# An antibody Fv against a quercetin dioxygenase-like cupin

A surface that mixes nonpolar side chains with lysines poses a double problem: a binder must cover the hydrocarbon closely without leaving charged groups stranded from water. The site considered here, on a quercetin dioxygenase-like cupin family protein from Bacteroidota, is such a surface, made of β-strands and proline-rich loops. All complexes described are models, and every binding outcome is a prediction drawn from them, not a measurement.

Target: MKKVTLITLLLCAVFITVHAQQISKAINVTKTQPKVIFKQLINTEDLKNQEVTVVVVTIAPGEVSSPHIHPIPTVGYVLEGEVEMNFNGKTHRFKKGEAFYEVPNETHKGTKNLSATKDAKLLVYFIGTKGKPFIAPAR

Starting Fv: VH: QVQLQQSGAELMKPGASVKISCKATGYTFTDDDMAWVKQRPGHGLEWIGEIDPGEGYANYNEKFKGKATFTADTSSNTAYMQLSSLTSEDSAVYYCARRDILSNDLIYWGQGTTLTVSS VL: DIQMTQTTSSLSASLGDRVTISCRASQDIFRFLNWYQQKPDGTVKLLIYYTSNLHSGVPSRFSGSGSGTDYSLTISNLEQEDIATYFCQQTEQAPYTFGGGTKLEIK

Modelled complex:
């Protein structure tokens, strides 16, 4: 058995497994890994037990994340590249320097990197009560 | 393959301290939190808390503050839980588990470490 | 803290049967409910997350459902390897509490 055949079978299994897991896991299943770069507990007179978590998401060329929801307020900013998002039946495109807001508990069809050759990078702020989950699969 | 390998069973006397280890392989140790779970004989499971192995920040279930202390060593990809001032109530099986930092799921579990505290 | 209750502590069924295990939360957990399988040797595995999503590699005879405070795990076509204790867990807020477990035995 040539190594090329084994690698091809592995990649096919990864795509099948990744698709199933993307329905059920974080947006990083398509070989993009979210990286937490900052956490801060906020406990002020007007904001009790809130936590800000900041994540860098890298989306490989031509990749689309799986459908998901965010149960807490989510703010995004494009660090590099250009992305397409489908939110509430409308298509939106964001490029470097642009920000966006994802309304909690609405289904997102995912984020598509519009480049065929370069990574897109997003800075994502999750804002909510400490310990709440940030992501869930879409029903 | 993700694996969490825990240290072996411990037999301890009341009042002592014990340190249970959990060595992670098959993923980037700092990408997710390490959770700790207690199972007493004939009882269910209790979430003790978790540690962010990259930042060293730990969260504890209020019931276990002062009892459990979490640390992590990124050079050996090993998380630790120390239990202090042991009593018979601390006799249990203790699990480590990889916690997905986005969803809170405990996606992979160690094999468990049995602690027996007896006089 | 959110209390999780599995009122059935053990049950016995035959190979090929359909079994349903119940789990109740003391307050709405917004479907943030996981199921775990603990084998007799102590091995624990995630089965189902977010109420109804199968973890990778879990046989399709396992399914989950529920909303609000009431959730269930269903195992269809029971097999010998399904001898285990099944735990629910809420993941909505810390402390992430577990049910008391339901031990499944096959006649």
């Amino acid at each position: 058995m040539k190594k090329v055949t084994l690698i091809t079978l592995l990649l096919c299994a990864v795509f099948i497994t990744v698709h199933a897991q993307q329905i059920s896991k974080a947006i990083n299943v398509t070989k993009t890994q979210p990286k937490v770069i900052f956490k801060q507990l906020i406990n002020t007179e007007d904001l009790k037990n809130q936590e800000v978590t900041v994540v860098v998401v890298t989306i490989a060329p031509g990749e689309v994340s799986s459908p998901h929801i965010h149960p807490i307020p989510t703010v995004g900013y494009v660090l590099e590249g250009e992305v397409e998002m489908n939110f509430n039946g409308k298509t939106h495109r964001f490029k470097k320097g642009e920000a966006f807001y994802e309304v909690p508990n609405e289904t997102h069809k995912g984020t598509k990197n519009l480049s065929a050759t370069k990574d897109a990078k997003l800075l994502v702020y999750f804002i909510g009560t400490k310990g709440k989950p940030f992501i869930a699969p879409a029903r | 393959q993700v694996q969490l390998q825990q240290s072996g069973a411990e037999l301890m006397k009341p009042g002592a301290s014990v340190k249970i280890s959990c060595k992670a392989t098959g993923y980037t140790f700092t990408d997710d939190d390490m959770a700790w779970v207690k199972q007493r004989p004939g009882h269910g499971l209790e979430w003790i808390g978790e540690i962010d192995p990259g930042e060293g920040y730990a969260n504890y279930n209020e019931k276990f503050k002062g009892k459990a202390t979490f640390t992590a060593d990124t050079s050996s990809n090993t998380a630790y839980m120390q239990l202090s001032s042991l009593t018979s109530e601390d006799s249990a099986v203790y699990y480590c588990a990889r916690r997905d930092i986005l969803s809170n799921d405990l996606i992979y579990w160690g094999q468990g470490t049995t602690l027996t505290v007896s006089s | 803290d959110i209390q999780m209750t599995q009122t059935t502590s053990s049950l016995s069924a035959s190979l090929g049967d359909r079994v349903t295990i119940s789990c109740r939360a003391s307050q709405d957990i917004f479907r943030f409910l996981n199921w775990y399988q603990q084998k007799p040797d102590g091995t624990v595995k995630l089965l189902i997350y977010y109420t109804s999503n199968l973890h990778s590699g879990v046989p399709s005879r396992f399914s989950g459902s529920g909303s609000g405070t009431d959730y269930s795990l269903t195992i269809s076509n029971l097999e010998q390897e399904d001898i285990a204790t099944y735990f629910c867990q809420q993941t909505e807020q810390a402390p992430y509490t577990f049910g008391g477990g339901t031990k499944l035995e096959i006649k």

Numbering is sequential along each chain. Binder residues are marked VH or VL, and unmarked residues belong to the target. Each variant is compared with its parent, the best design up to that point.

In the starting complex, the VH loops face strand residues Val36 and Lys39, while both chains meet the loop running from Lys130 to Arg139.

1. In silico, the affinity of the VH D52F variant falls far below the parent's. VH Asp52, in CDR-H2, forms a salt bridge with Lys39. Phenylalanine cannot pair with that charge, and the variant has no reliably modelled binding mode. In this parent, where the positive VH Arg99 also lies near Lys39, the acid is probably hard to spare.

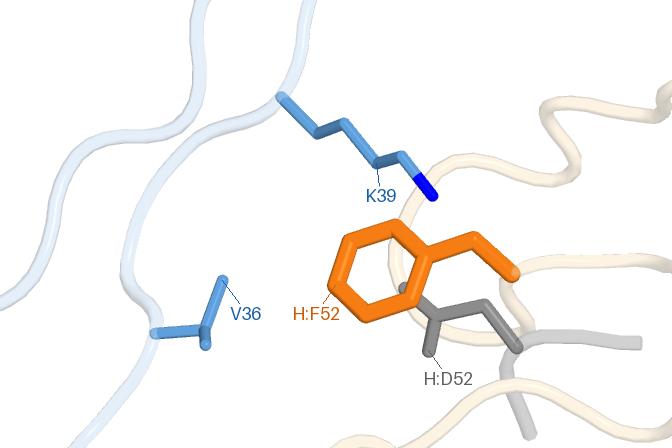
VH D52F beside target Val36 and Lys39, with the old side chain gray, the new one orange and target residues blue. Throughout, dashed lines are the polar contacts of just the one model drawn; the description keeps to bonds found in a majority of the models.

2. Modelled with the target, the VL F32M/Y49S/Y50F/S56Y variant appears a much weaker binder. In the parent, VL Phe32 lies against Pro71, Pro133 and Ala136, VL Tyr49 against Pro137, and VL Tyr50 against Ala136 and Pro137. VL Ser56 has no persistent partner. The variant cannot be placed with confidence. Aromatic faces stack well on proline rings, so removing those at VL 32 and 49 may be costly, though no substitution is isolated.

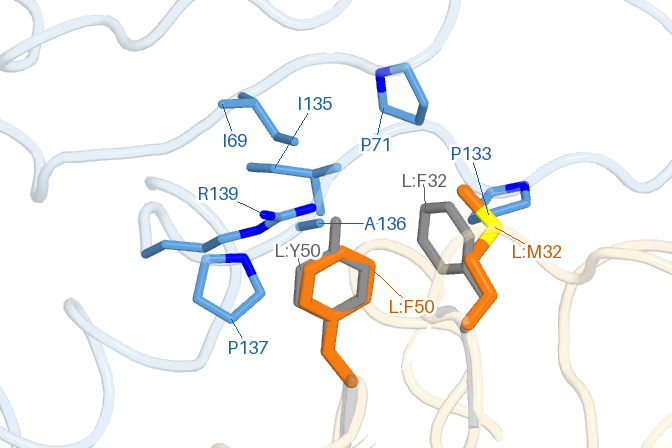
VL F32M and Y50F, laid onto the parent's pose, near target Pro71, Pro133, Ala136 and Pro137.

3. For VL F32L, predicted binding is far weaker than the parent's. This CDR-L1 substitution alone leaves the position of the Fv uncertain. Leucine is hydrophobic but branched and shorter, which suggests that spanning Pro71, Pro133 and Ala136 calls for the broad, flat face of phenylalanine.

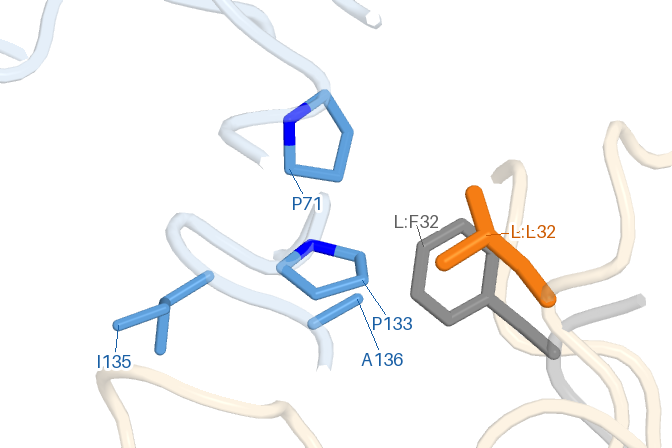
VL F32L with target Pro71, Pro133 and Ala136.

4. The computed affinity of VH D52F/S103T with VL T91N/E92L drops steeply, and no dependable complex emerges. The substitutions remove the salt bridges from VH Asp52 to Lys39 and from VL Glu92 to Lys132, whereas VH Ser103 and VL Thr91 only graze the target loop. Since VH D52F is damaging alone, little can be concluded about the others.

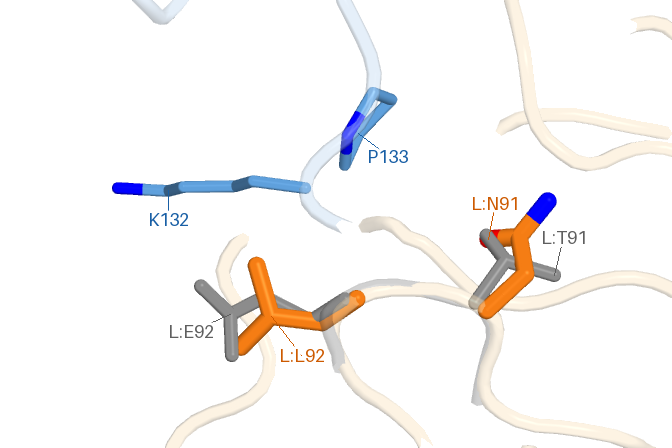
VL E92L and T91N with target Lys132 and Pro133.

5. The VL Y50T/S56P variant seems, in the model, to bind much more weakly, and its placement is unresolved. Threonine is probably too small to cover Ala136 and Pro137 as the CDR-L2 tyrosine does. VL Ser56 has no regular contact to lose, but proline could also strain the backbone there.

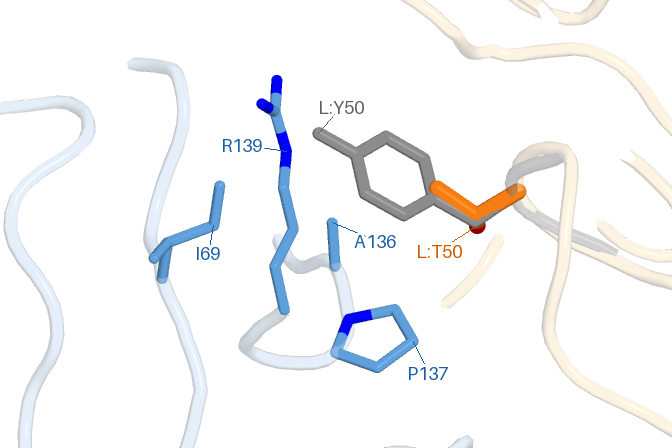
VL Y50T, laid onto the parent's pose, near target Ala136 and Pro137.

6. With VH E55F/S103T, binding is predicted to be stronger than the parent's. VH Glu55, in CDR-H2, has no consistent partner, but the phenylalanine replacing it settles against Val36, Ile37 and Phe38 as the Fv shifts position. VH Thr103 brushes Pro133 and Ile135 just as serine does. New nonpolar burial on the strand is the likelier explanation, although the two are not tested apart. This variant becomes the parent.

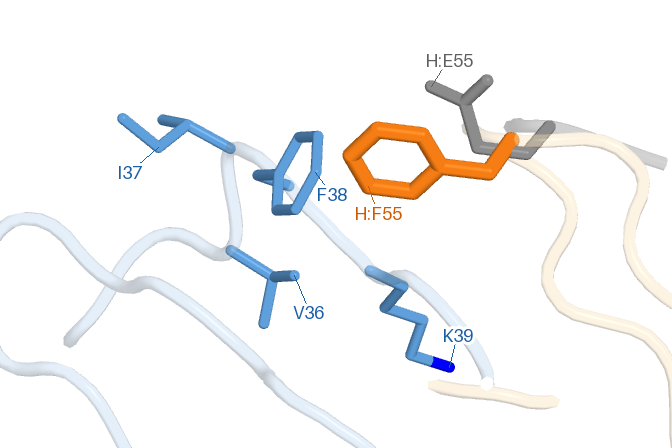
VH E55F with target Val36, Ile37, Phe38 and Lys39.

7. Calculated affinity declines sharply with VH N104Y. VH Asn104, in CDR-H3, hydrogen-bonds to the backbone of Gly131 and rests against Pro133. Tyrosine touches Gly131, Lys132 and Pro133 but gives up the hydrogen bond. Broader contact apparently does not make up for a compact amide that satisfies the target's main chain.

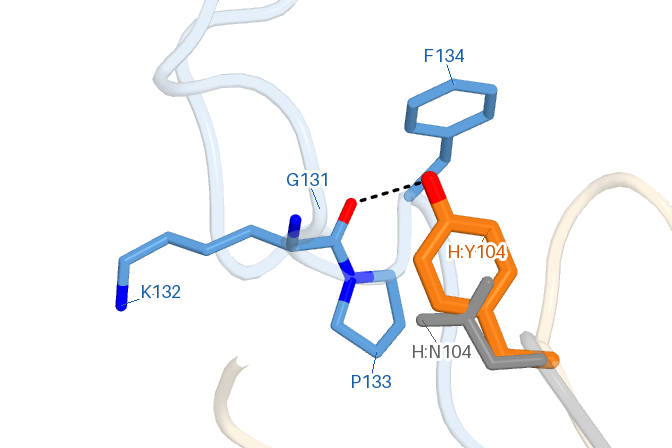
VH N104Y with target Gly131, Lys132 and Pro133.

8. The modelled VH N59Y plus VL Y49V/Y50M/E92Y variant looks like a far poorer binder. VH Tyr59 stays against Lys130, and VL Met50 against Ala136 and Pro137. VL Val49, however, loses Pro137, and VL Tyr92 replaces the salt bridge to Lys132 with a neutral hydrogen bond and packing. Reduced aromatic cover and the lost charge pair may both contribute.

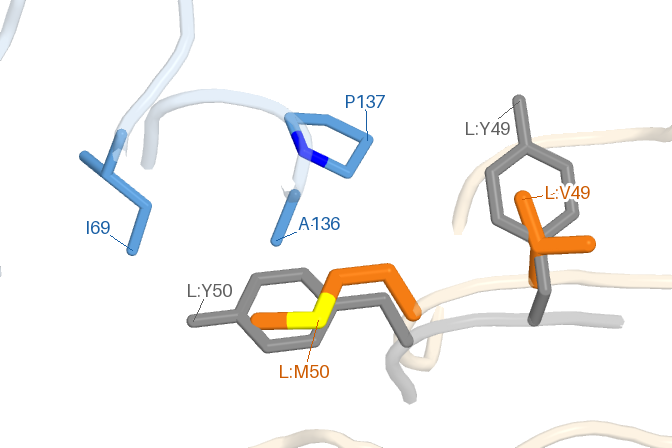
VL Y50M and Y49V near target Ala136 and Pro137.

9. For VH L102Y/T103N/N104T with VL N53S, expected binding is much weaker than the parent's, with no trustworthy arrangement of the complex. In the parent, VH Leu102 nestles among Pro34, Phe134 and Ile135 and forms main-chain hydrogen bonds with the last two. VH Thr103 makes glancing contact, VH Asn104 holds Gly131, and VL Asn53 touches Pro137. A hydroxyl in the nonpolar space at VH 102, or the missing amide at VH 104, could explain the decline.

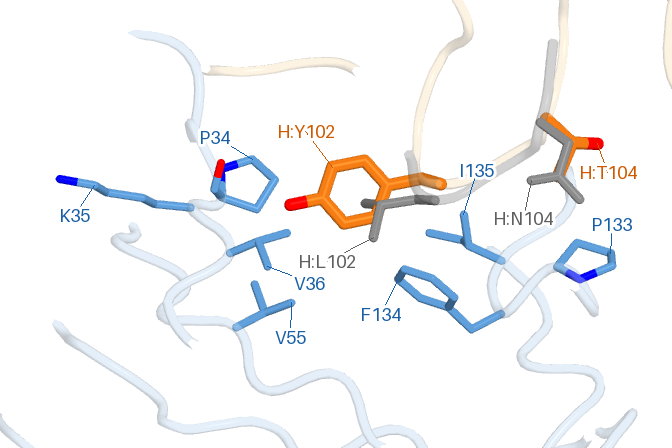
VH L102Y and N104T near target Pro34, Pro133, Phe134 and Ile135.

10. In silico, VH L102F with VL A94S improves on the parent's affinity. VH Phe102 keeps leucine's contacts and main-chain hydrogen bonds and reaches further, to Val55 and Phe126. VL Ser94 gives up a marginal contact with Gly131, and VH Arg99 no longer sits close to Lys39. Fuller occupation of a hydrophobic pocket is the most plausible cause, perhaps helped by reduced repulsion. Both substitutions are carried forward.

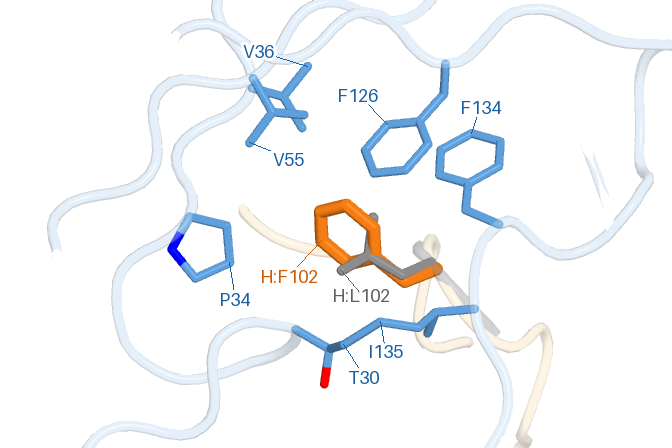
VH L102F with target Pro34, Val55, Phe126, Phe134 and Ile135.

11. As modelled, the VL F32Y/Y49V variant is seemingly a weaker binder. VL Tyr32 retains phenylalanine's contacts with Pro71, Pro133 and Ala136, but VL Val49 does not reach Pro137, and a hydrogen bond from VH Asn59 to Lys130 disappears. The shortened framework residue is the more visible liability, though the added hydroxyl may also carry a cost.

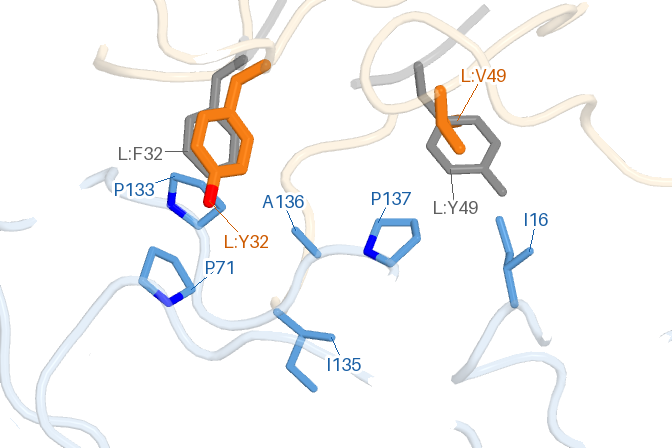
VL F32Y and Y49V near target Pro71, Pro133, Ala136 and Pro137.

12. For VH Y57D, predicted binding exceeds the parent's. VH Tyr57, in CDR-H2, simply leans on Lys39, whereas aspartate forms a salt bridge with it. Charge complementarity appears to be worth more here than a ring, even though the hydrogen bond from VH Asn59 to Lys130 lapses. This variant is the new parent.

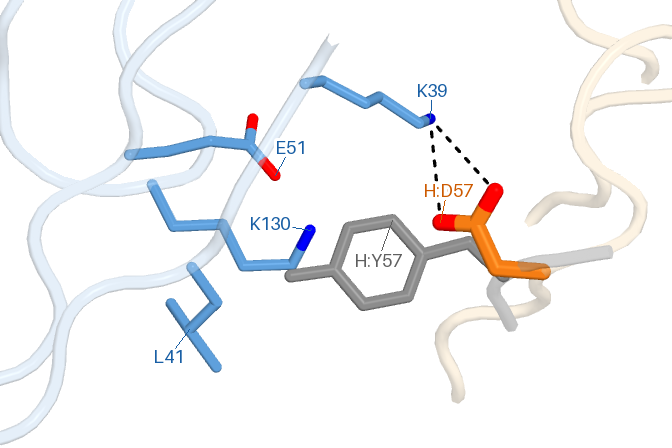
VH Y57D with target Lys39 and Lys130.

13. The computed affinity of the VH D52Y/I101F variant is far below the parent's. The substitutions remove the VH Asp52 salt bridge to Lys39 and enlarge the CDR-H3 residue that rests on Val36. The model offers no reliable binding mode, so in this setting VH Asp57 is not enough to sustain the complex.

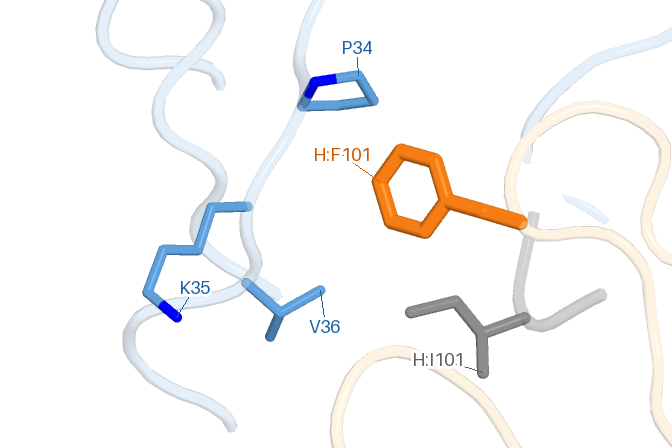
VH I101F, laid onto the parent's pose, near target Pro34, Lys35 and Val36.

14. In the model, VH D57S/I101A/T103S with VL Y50N appears to bind far more weakly and cannot be positioned reliably. It removes an acid from Lys39, shrinks the side chain on Val36, trims a lightly engaged threonine and takes a ring from Ala136 and Pro137. The losses probably accumulate, but their shares are unknown.

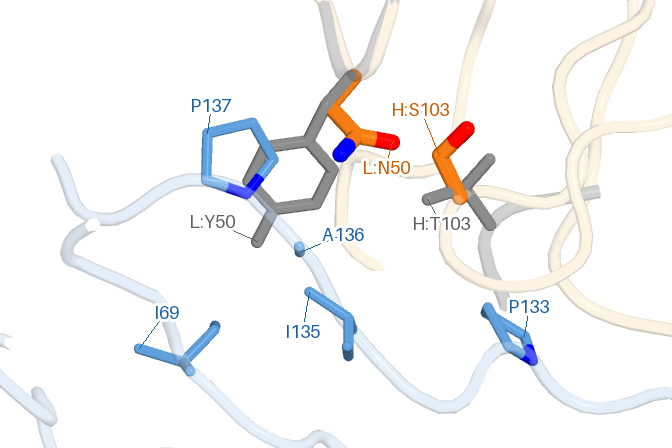
VL Y50N and VH T103S, laid onto the parent's pose, near target Pro133, Ile135, Ala136 and Pro137.

15. With VH D52Y/R99Q/I101F and VL H55S, binding is predicted to be stronger than the parent's. VH Tyr52 trades the Lys39 salt bridge for contact with Val36, and VH Phe101 extends from Val36 to Lys39, Thr53 and Phe134. The Fv shifts, bringing VH Asp31 against Gln33, with a backbone hydrogen bond, and VH Asp32 into a salt bridge with Lys25. Only VH R99Q and VL H55S separate this variant from variant 13, so one or both make the difference. Neither position steadily touches the target before or after, so the contacts do not show how. Removing arginine may make room for the rings, or ease the loss of an acid near a lysine-rich surface. All four substitutions are kept.

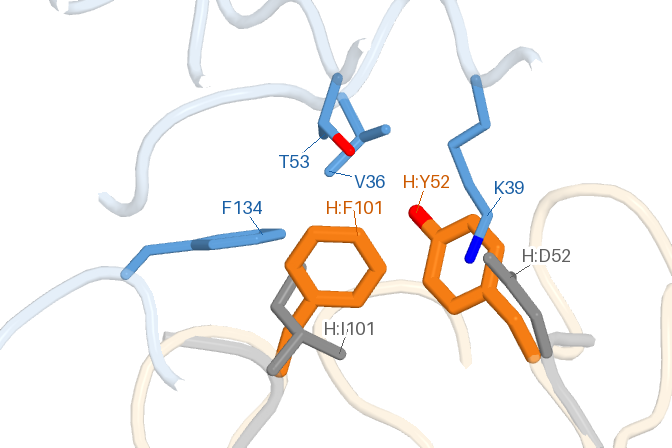
VH I101F and D52Y, with the parent laid onto the new pose, near target Val36, Lys39, Thr53 and Phe134.

Variant 15 is the best design overall, with a confidently modelled interface and predicted binding far stronger than that of the starting Fv. It carries VH D52Y/E55F/Y57D/R99Q/I101F/L102F/S103T and VL H55S/A94S.

Final Fv: VH: QVQLQQSGAELMKPGASVKISCKATGYTFTDDDMAWVKQRPGHGLEWIGEIYPGFGDANYNEKFKGKATFTADTSSNTAYMQLSSLTSEDSAVYYCARQDFFTNDLIYWGQGTTLTVSS VL: DIQMTQTTSSLSASLGDRVTISCRASQDIFRFLNWYQQKPDGTVKLLIYYTSNLSSGVPSRFSGSGSGTDYSLTISNLEQEDIATYFCQQTEQSPYTFGGGTKLEIK

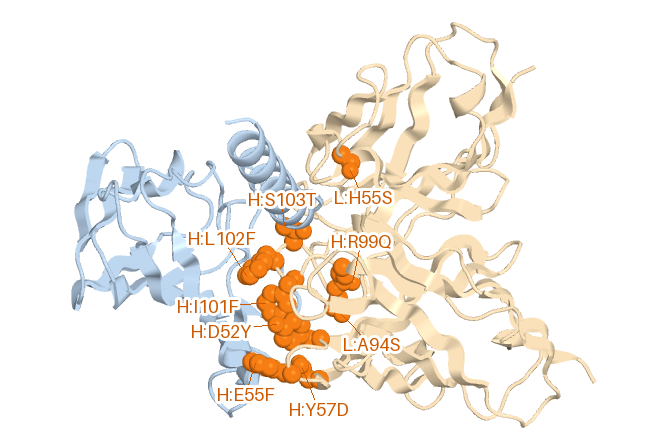
The final complex, with the target pale blue, the binder pale orange and side chains that differ from the start as orange spheres.

The predictions favor aromatic cover of this target's nonpolar patches: phenylalanine at VH 55 along Val36 to Phe38, and at VH 102 in the pocket lined by Val55, Phe126 and Phe134. On the prolines, they favor keeping VL Phe32, Tyr49 and Tyr50. Rings at VH 52 and 101 are favored only in the company of VH R99Q/VL H55S.

Around this core, the preferred design meets lysines with acids: VH Asp57 at Lys39, VL Glu92 at Lys132, and VH Asp32 and Asp100 at Lys25. It also satisfies the target's backbone, through the VH 102 main chain at Phe134 and Ile135 and through VH Asn104 and VL Tyr96 at Gly131. The models argue against shrinking the rings on the prolines, putting a bulky residue at VH 104, leaving Lys39 without an acidic partner, or replacing VH Asp52 with a ring while VH Arg99 and VL His55 remain.